# A helical minibinder on a Pseudomonas BACON domain-containing protein

The surface covered by the binder is made mostly of β-strands, with a few loop residues at its margins, and it mixes hydrophobic side chains with serines, asparagines and scattered charges. It belongs to the target, a BACON domain-containing protein from Pseudomonas. The binder, 65 residues long, lays two helices across it.

Target sequence: MHVTGWGCEMTPKNWKLTAYTNNTWTDVVGETAILASILVANTDPANAINVQLRLSGGAVILPASSVPASSSYALDLRSLNITTGETLQLQASAAGINAIASGAV

Starting binder: MSEFEKRVEEQVERKMRNFAEMVAEVLGLDPDDPEDRKEIEEYVEEFRENRRENIKEVLAPLDNN

In silico complex, binder last:
């Protein structure tokens, strides 16, 4: 793999999740990309929500973690590659999760 | 600054730092080299306001102040 300077075709992108239901693995990033970070927000004013992240092939990115009510959790992905046929997925124990992944395609 | 605004700015700075680190790695630039650092910072800065807008959207339901 070669990096050819600023003429490289890297385009910054955000992937937002704002209509999450619950208990279902849902694609957050469904395309080939390099990811720098993801921010997860629990919009429930009263209840903690458990959140997990994985690659669709089964690799665990974030094991089950409790996000307190009205709080957010930030995870550094350190240039995580999403390769062809892979997706970054989120699962949560209840509705109310917003998320934004950031990186480049 | 309000607590919500502080929360947003903290997340903006975190995402900008993470993005700059990713850009340096992908492009093979050295963040410790002043010329490379300048290129990285100029590139990522173009996206700061877009990042802020999107972070505000994701965090907006938490704003009870």
């Amino acid at each position: 793999m070669h990096v050819t300077g600023w003429g490289c075709e890297m385009t910054p992108k955000n992937w937002k999740l704002t209509a999450y239901t619950n208990n279902t693995w849902t694609d957050v990033v469904g395309e080939t990309a390099i990811l720098a970070s993801i921010l997860v927000a629990n919009t429930d004013p009263a209840n903690a929500i458990n959140v997990q992240l994985r690659l669709s092939g089964g690799a665990v990115i974030l094991p089950a973690s409790s996000v307190p009510a009205s709080s957010s959790y930030a995870l550094d992905l350190r240039s995580l590659n999403i390769t062809t046929g892979e997706t970054l997925q989120l699962q949560a124990s209840a509705a109310g999760i917003n998320a934004i992944a950031s990186g480049a395609v | 600054m309000s607590e919500f605004e502080k929360r947003v700015e903290e997340q903006v700075e975190r995402k900008m730092r993470n993005f700059a680190e990713m850009v340096a790695e992908v492009l093979g630039l050295d963040p410790d080299d002043p010329e490379d650092r300048k290129e990285i910072e100029e590139y990522v800065e173009e996206f700061r306001e877009n990042r802020r807008e999107n972070i505000k959207e994701v965090l907006a339901p938490l704003d009870n102040n």

All structures and outcomes here are computed, not measured, and real binding may differ. Each trial makes one change to the baseline, the best design up to that point.

## Trial 1: Leu59His

Binder Leu59, on the second helix, packs against target Leu39. With histidine in its place, predicted engagement with the target fades sharply. The variant has no dependable pose, so its contacts cannot be read, but a polar ring is plausibly a poor partner for leucine.

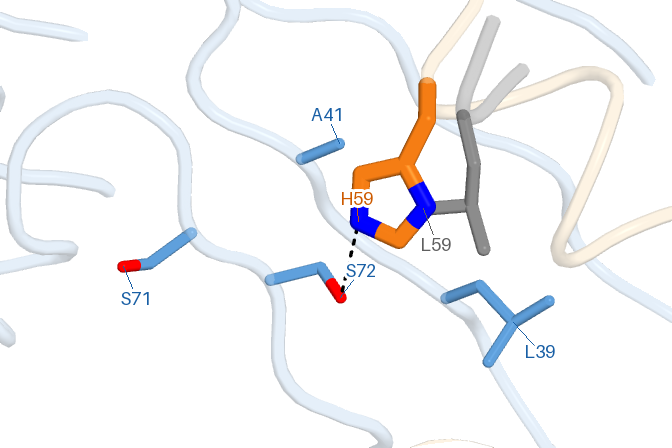
Leu59His beside target Leu39, Ala41, Ser71 and Ser72, with the old side chain gray, the new one orange and target residues blue. Dashes in these pictures mark polar contacts in a single prediction; the text goes by what most predictions agree on, which may be fewer bonds.

## Trial 2: Phe47Asn

Phe47, also on the binder's second helix, rests on target Pro12. Swapped into the baseline, asparagine greatly boosts predicted binding, and the change is carried forward.

Asn47 still touches Pro12, while other contacts shift. Binder Phe19 gains target Ala36 and Gly103, and binder Lys15 packs on target Ile100. Among the losses, binder Val23 and Tyr43 give up contacts with target Met10. Removing the bulky ring may let the first helix settle more closely onto the strands.

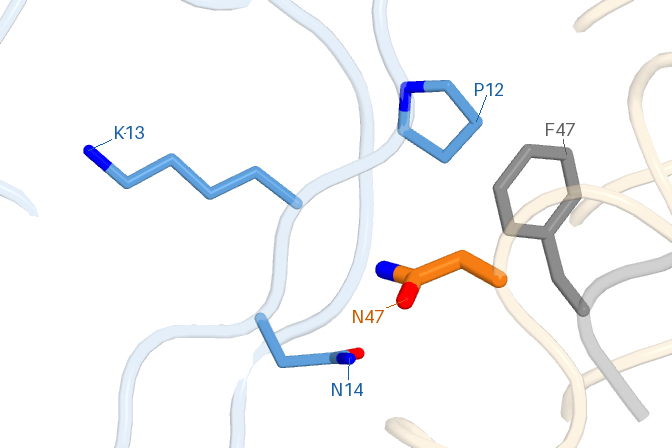
Phe47Asn with target Pro12, Lys13 and Asn14.

## Trial 3: Glu46Asp

Neighboring binder Glu46 also lies against target Pro12. In the prediction, shortening it to aspartate looks like a wash, and the baseline stands. Asp46 makes no lasting contact with the target, which suggests that the glutamate's contact contributes little.

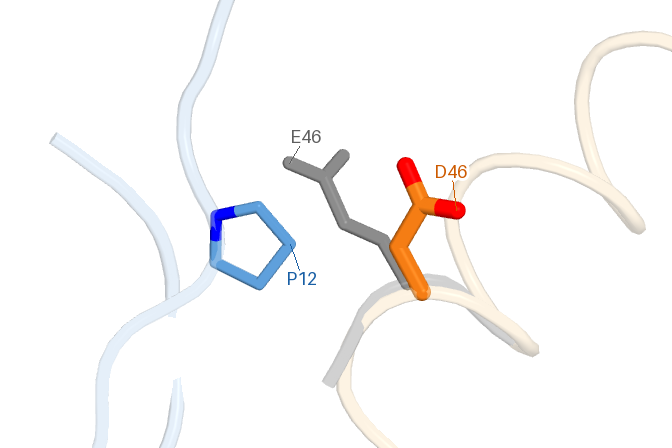
Glu46Asp with target Pro12.

## Trial 4: Gln11Gly

Gln11, on the binder's first helix, packs against target Leu39. The glycine substitution greatly reduces predicted affinity. Without a side chain, the position has no consistent contact with the target. Glycine also favors helix formation poorly, so lost packing and a looser helix may both contribute.

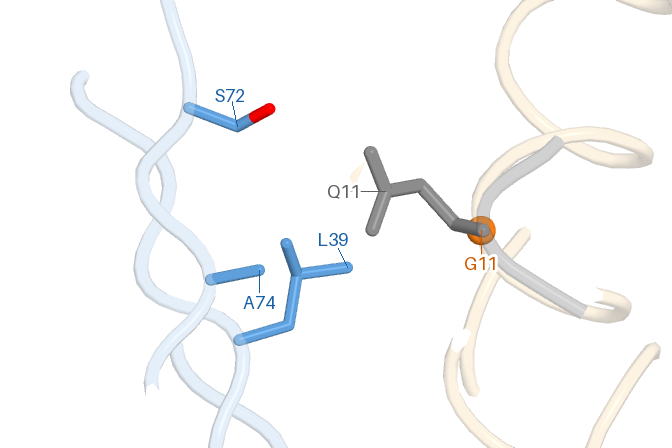
Gln11Gly with target Leu39, Ser72 and Ala74.

## Trial 5: Met22Tyr

Binder Met22 reaches from the first helix to target Ile34, Leu35, Ala36, Ser79 and Gly103. Built from the baseline, the tyrosine variant is predicted to be much the weaker binder. The model cannot place it with confidence. A rigid, hydroxyl-tipped ring probably cannot follow a contour that flexible methionine fits.

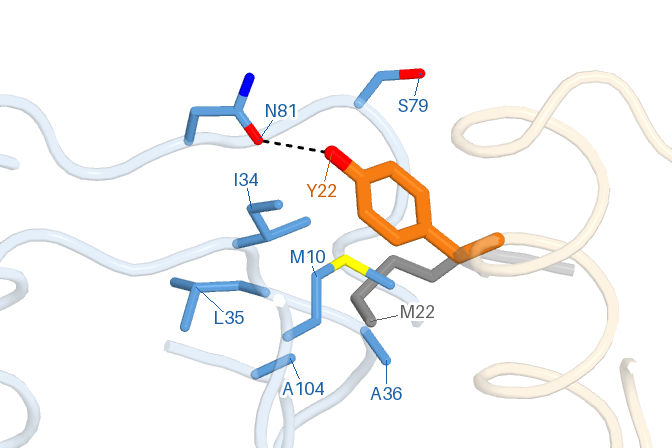
Met22Tyr with target Met10, Ile34, Leu35, Ala36, Ser79, Asn81 and Ala104.

## Trial 6: Val58Leu

Val58, on the binder's second helix, packs on target Lys16, Asn98, Ala99 and Ile100, and its backbone hydrogen-bonds to Asn98. With leucine here, engagement likely fades a great deal.

Leu58 reaches target Leu39 and Ala41 but loses Lys16 and the backbone bond. Binder Asn50 also loses its hydrogen bond to target Asn14. The longer side chain may push the helix out of position.

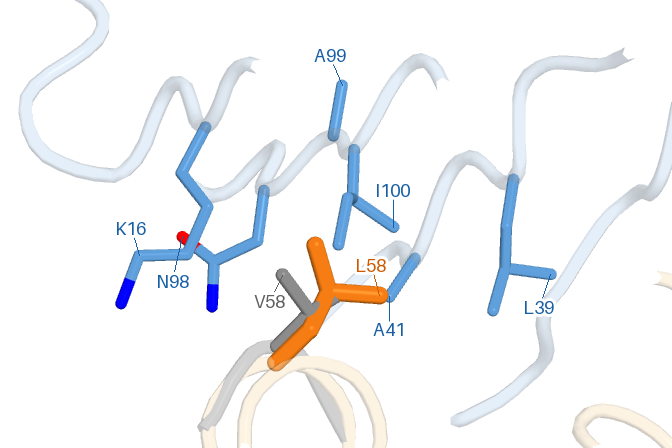
Val58Leu with target Lys16, Leu39, Ala41, Asn98, Ala99 and Ile100.

## Trial 7: Val58Asn

Asparagine now replaces the same binder valine, in its seat between target Lys16 and Ile100. The change severely impairs predicted binding, and no reliable pose emerges. Asparagine is close to valine in size but polar, so the site appears to need a side chain that is both compact and nonpolar.

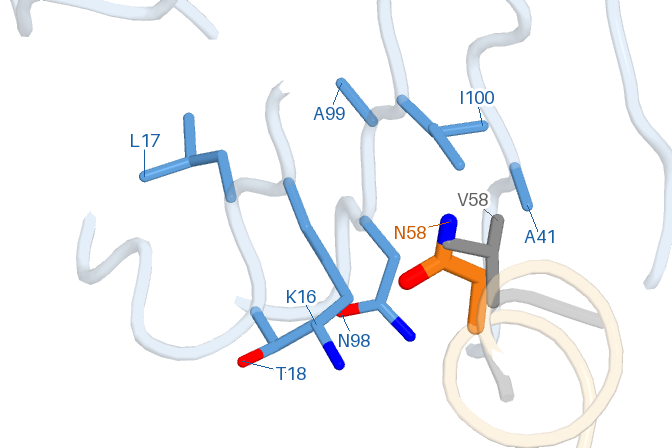
Val58Asn with target Lys16, Ala41, Asn98, Ala99 and Ile100 among the residues drawn.

## Trial 8: Met22Gln

Glutamine offers a polar chain of similar length to binder Met22, which covers the target patch around Ile34 and Ala36. In the model, this mutant looks like a long step backward.

Gln22 touches target Met10 and Ala36 and hydrogen-bonds to the backbone of Ile34 and Leu35, but no longer packs on Ser79 or Gly103. The new bonds apparently fail to repay the lost packing and the cost of stripping water from an amide.

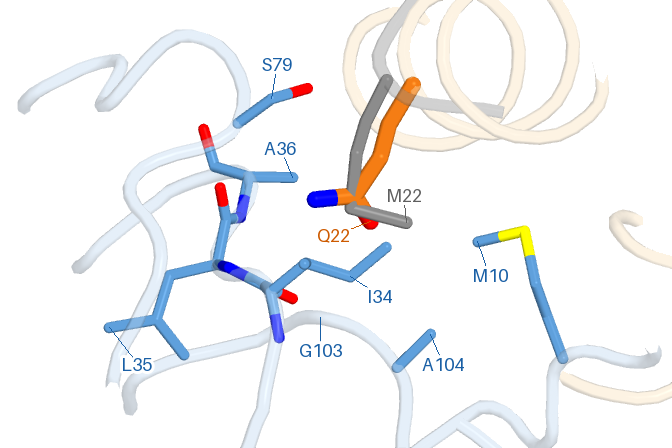
Met22Gln with target Met10, Ile34, Leu35, Ala36, Ser79, Gly103 and Ala104.

## Trial 9: Leu59Ile

Binder Leu59, the partner of target Leu39, is exchanged for its isomer. The substitution reduces predicted affinity, though less than histidine does. Ile59 only grazes target Leu39 and Ala41. Branching nearer the backbone seems to spoil the fit even though the side chain remains hydrophobic.

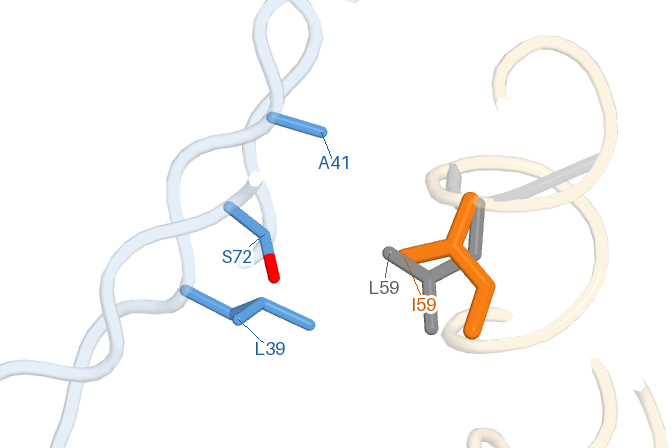
Leu59Ile with target Leu39, Ala41 and Ser72.

## Trial 10: Asn50Glu

Asn50, on the binder's second helix, hydrogen-bonds to target Asn14. The glutamate variant is predicted to be neither appreciably stronger nor weaker, and it is not kept.

Glu50 hardly meets Asn14. Binder Asn54 loses its hydrogen bond to target Lys16, while binder Tyr43 gains packing on target Pro12. The bond to Asn14 seems dispensable, or its loss is offset.

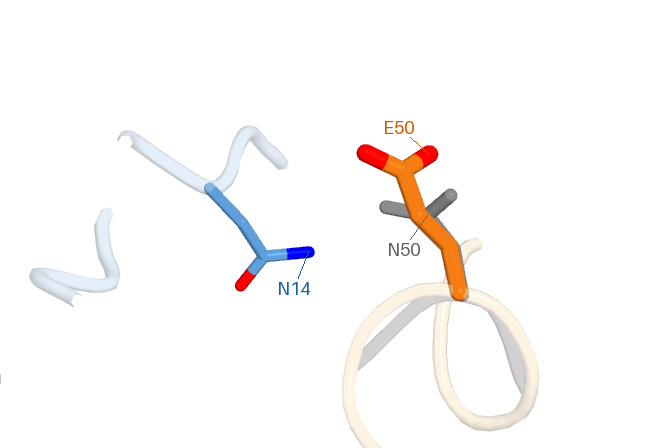
Asn50Glu with target Asn14.

## Trial 11: Met22Phe

Phenylalanine puts a wholly nonpolar ring where binder Met22 meets target Ile34, Leu35 and Ala36. Engagement likely fades markedly.

Phe22 keeps those partners and adds target Met10 and Ala104, but loses Ser79. Further along the helix, binder Lys15 lets go of target Ile100, and binder Asn18 no longer packs on target Ser37. The ring may win its own contacts by displacing its neighbors.

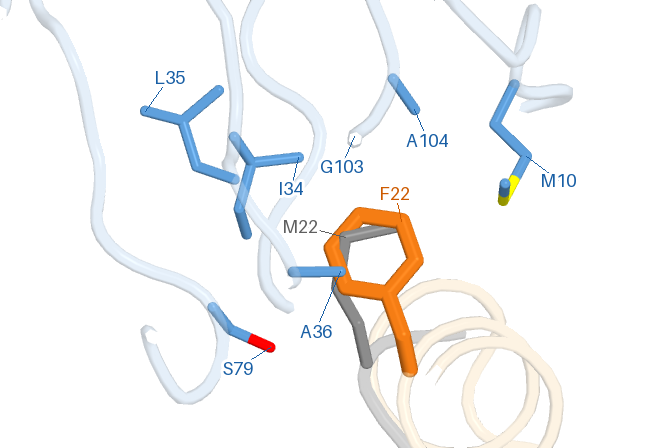
Met22Phe with target Met10, Ile34, Leu35, Ala36, Ser79, Gly103 and Ala104.

## Trial 12: Arg14Glu

Arg14, on the binder's first helix, packs on target Ala74. Reversing its charge with glutamate strongly impairs computed binding.

Glu14 merely brushes Ala74, and binder Lys15 loses its packing on target Ile100. Besides being shorter, glutamate may be repelled by target Asp76, which forms a salt bridge with the arginine in the starting design.

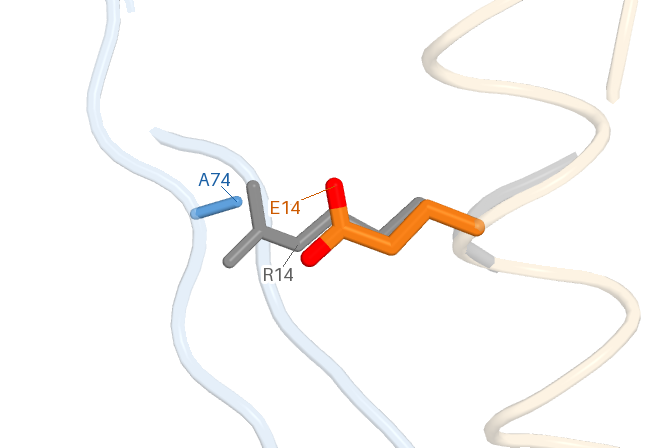
Arg14Glu with target Ala74.

## Trial 13: Glu57Tyr

Glu57, on the binder's second helix, lies along target Lys16 and forms a salt bridge with it. As modelled, the tyrosine mutant looks like a major setback.

Tyr57 packs on target Lys16 and Thr18 but cannot pair with the lysine's charge. Salt bridges appear elsewhere, from binder Arg14 and Glu21 to target Asp76 and Arg78 respectively, yet they apparently cannot make up for the one lost.

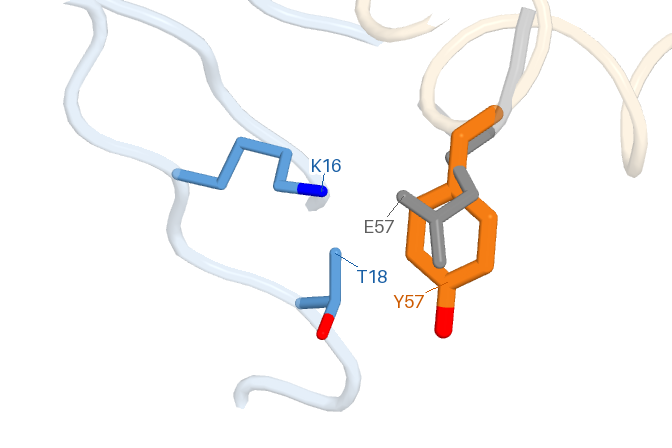
Glu57Tyr with target Lys16 and Thr18.

## Trial 14: Ile55Phe

Ile55, on the binder's second helix, packs against target Ile100. Substituting phenylalanine sharply reduces predicted affinity. The binder's placement becomes uncertain, leaving no contacts to explain the result, though the ring may be too large for the space beside Ile100.

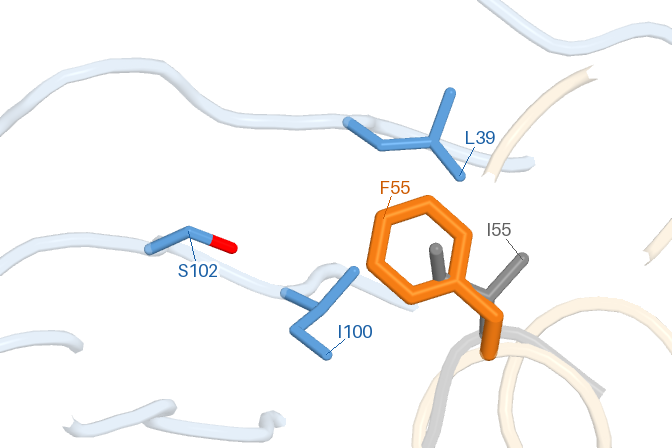
Ile55Phe with target Leu39, Ile100 and Ser102.

## Trial 15: Met22His

Histidine brings a smaller, polar ring to binder position 22, where methionine spans the target from Ile34 to Gly103. This variant is expected to be by far the weaker binder.

His22 packs on target Ile34 and Ala36 and hydrogen-bonds to Ser79, but misses Leu35 and Gly103. Taken with tyrosine, glutamine and phenylalanine, it suggests that the site needs flexibility and nonpolar character together.

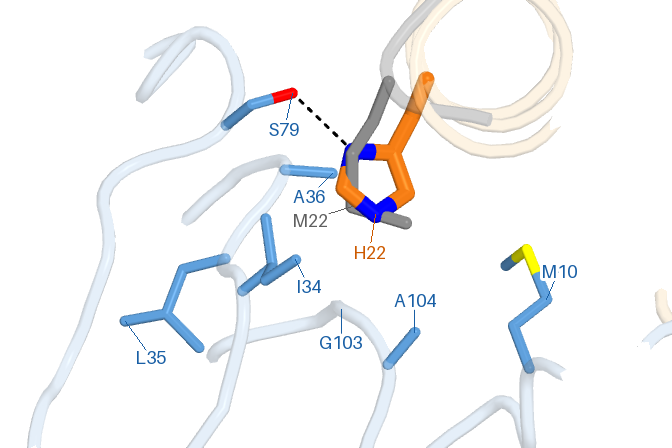
Met22His with target Met10, Ile34, Leu35, Ala36, Ser79, Gly103 and Ala104.

## Trial 16: Lys15Leu

Lys15, on the binder's first helix, hydrogen-bonds to target Ser37, Ser102 and the backbone of Ile100, and packs on the latter two residues. With leucine, engagement likely fades.

Leu15 touches only target Leu39. The shorter, branched side chain gives up the hydrogen bonds and seems unable to replace them with enough packing.

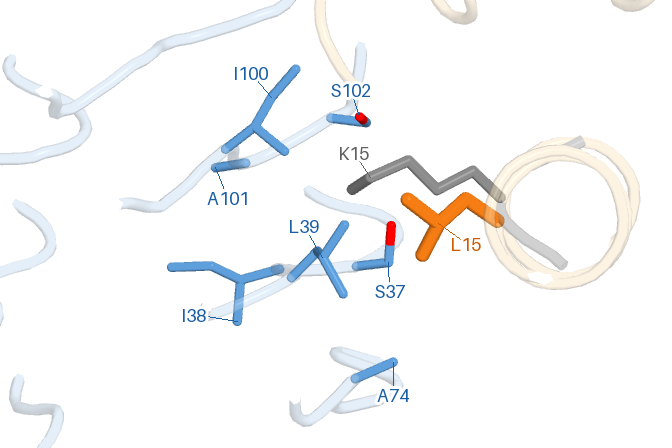
Lys15Leu with target Ser37, Ile38, Leu39, Ala74, Ile100, Ala101 and Ser102.

## Trial 17: Glu57Pro

Proline replaces binder Glu57, the salt-bridge partner of target Lys16. The change heavily impairs predicted binding, and the model finds no trustworthy pose. Proline removes the charge and lacks the backbone NH that a helix uses, so it may also distort the segment carrying binder Val58 and Leu59.

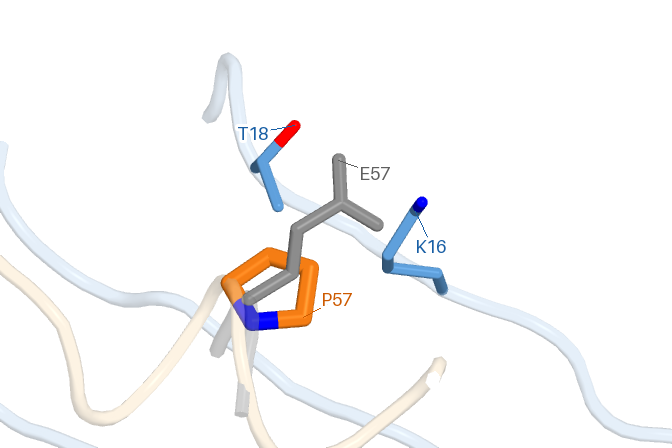
Glu57Pro, laid onto the earlier design's pose, with target Lys16 and Thr18.

## Trial 18: Lys15Met

Methionine replaces binder Lys15, with its hydrogen bonds to target Ser37, Ser102 and the Ile100 backbone. In the prediction, this mutant looks like an improvement, and it becomes the baseline, with Asn47 retained.

Met15 makes none of those bonds, but packs across target Ser37, Ile38, Leu39 and Ile100. Unbranched like lysine, it keeps the reach to Ile100 that leucine lacks, and it probably avoids the cost of partly burying a charge.

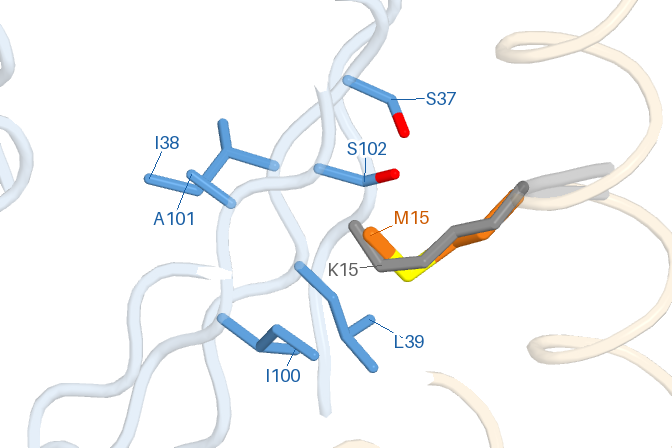
Lys15Met with target Ser37, Ile38, Leu39, Ile100, Ala101 and Ser102.

## Trial 19: Glu57Asp

In the new baseline, binder Glu57 still pairs with target Lys16. The aspartate substitution is roughly neutral for predicted affinity and is not adopted. Asp57 keeps both the packing and the salt bridge. Set against tyrosine and proline, this suggests that negative charge matters more here than exact length.

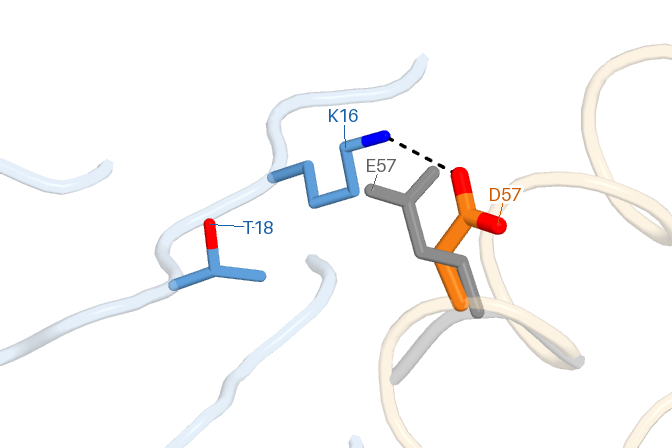
Glu57Asp with target Lys16 and Thr18.

## The final design

The best design combines Phe47Asn and Lys15Met. It is predicted to bind far better than the starting design, and its interface is modelled with confidence.

Final binder: MSEFEKRVEEQVERMMRNFAEMVAEVLGLDPDDPEDRKEIEEYVEENRENRRENIKEVLAPLDNN

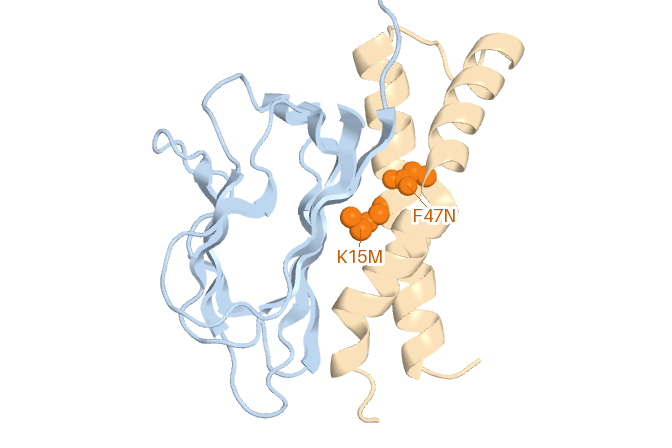
The final complex, with the target pale blue, the binder pale orange, and the changed side chains, Met15 and Asn47, as orange spheres.

## What this target wants from a binder

On the binder's first helix, the predictions favor flexible, unbranched, nonpolar side chains: Met22 over target Ile34, Leu35 and Ala36, and Met15 between target Ser37, Leu39 and Ile100. They also favor keeping binder Gln11 against target Leu39, and binder Arg14 on target Ala74, near acidic Asp76.

On the second helix, they favor closely fitted aliphatic residues, with binder Ile55 and Val58 against target Ile100 and binder Leu59 against target Leu39. Binder position 57 does best with an acid, either glutamate or aspartate, facing target Lys16. At position 47, beside target Pro12, small, polar asparagine is preferred to phenylalanine. Positions 46 and 50 tolerate the changes tried.

The predictions disfavor rings at binder positions 22, 55, 57 and 59, amides in place of Met22 or Val58, and leucine at 15 or 58. Isoleucine at 59, glycine at 11 and an acid at 14 are also best avoided. On this surface, a new hydrogen bond or extra bulk is not expected to make up for a side chain that fits less well.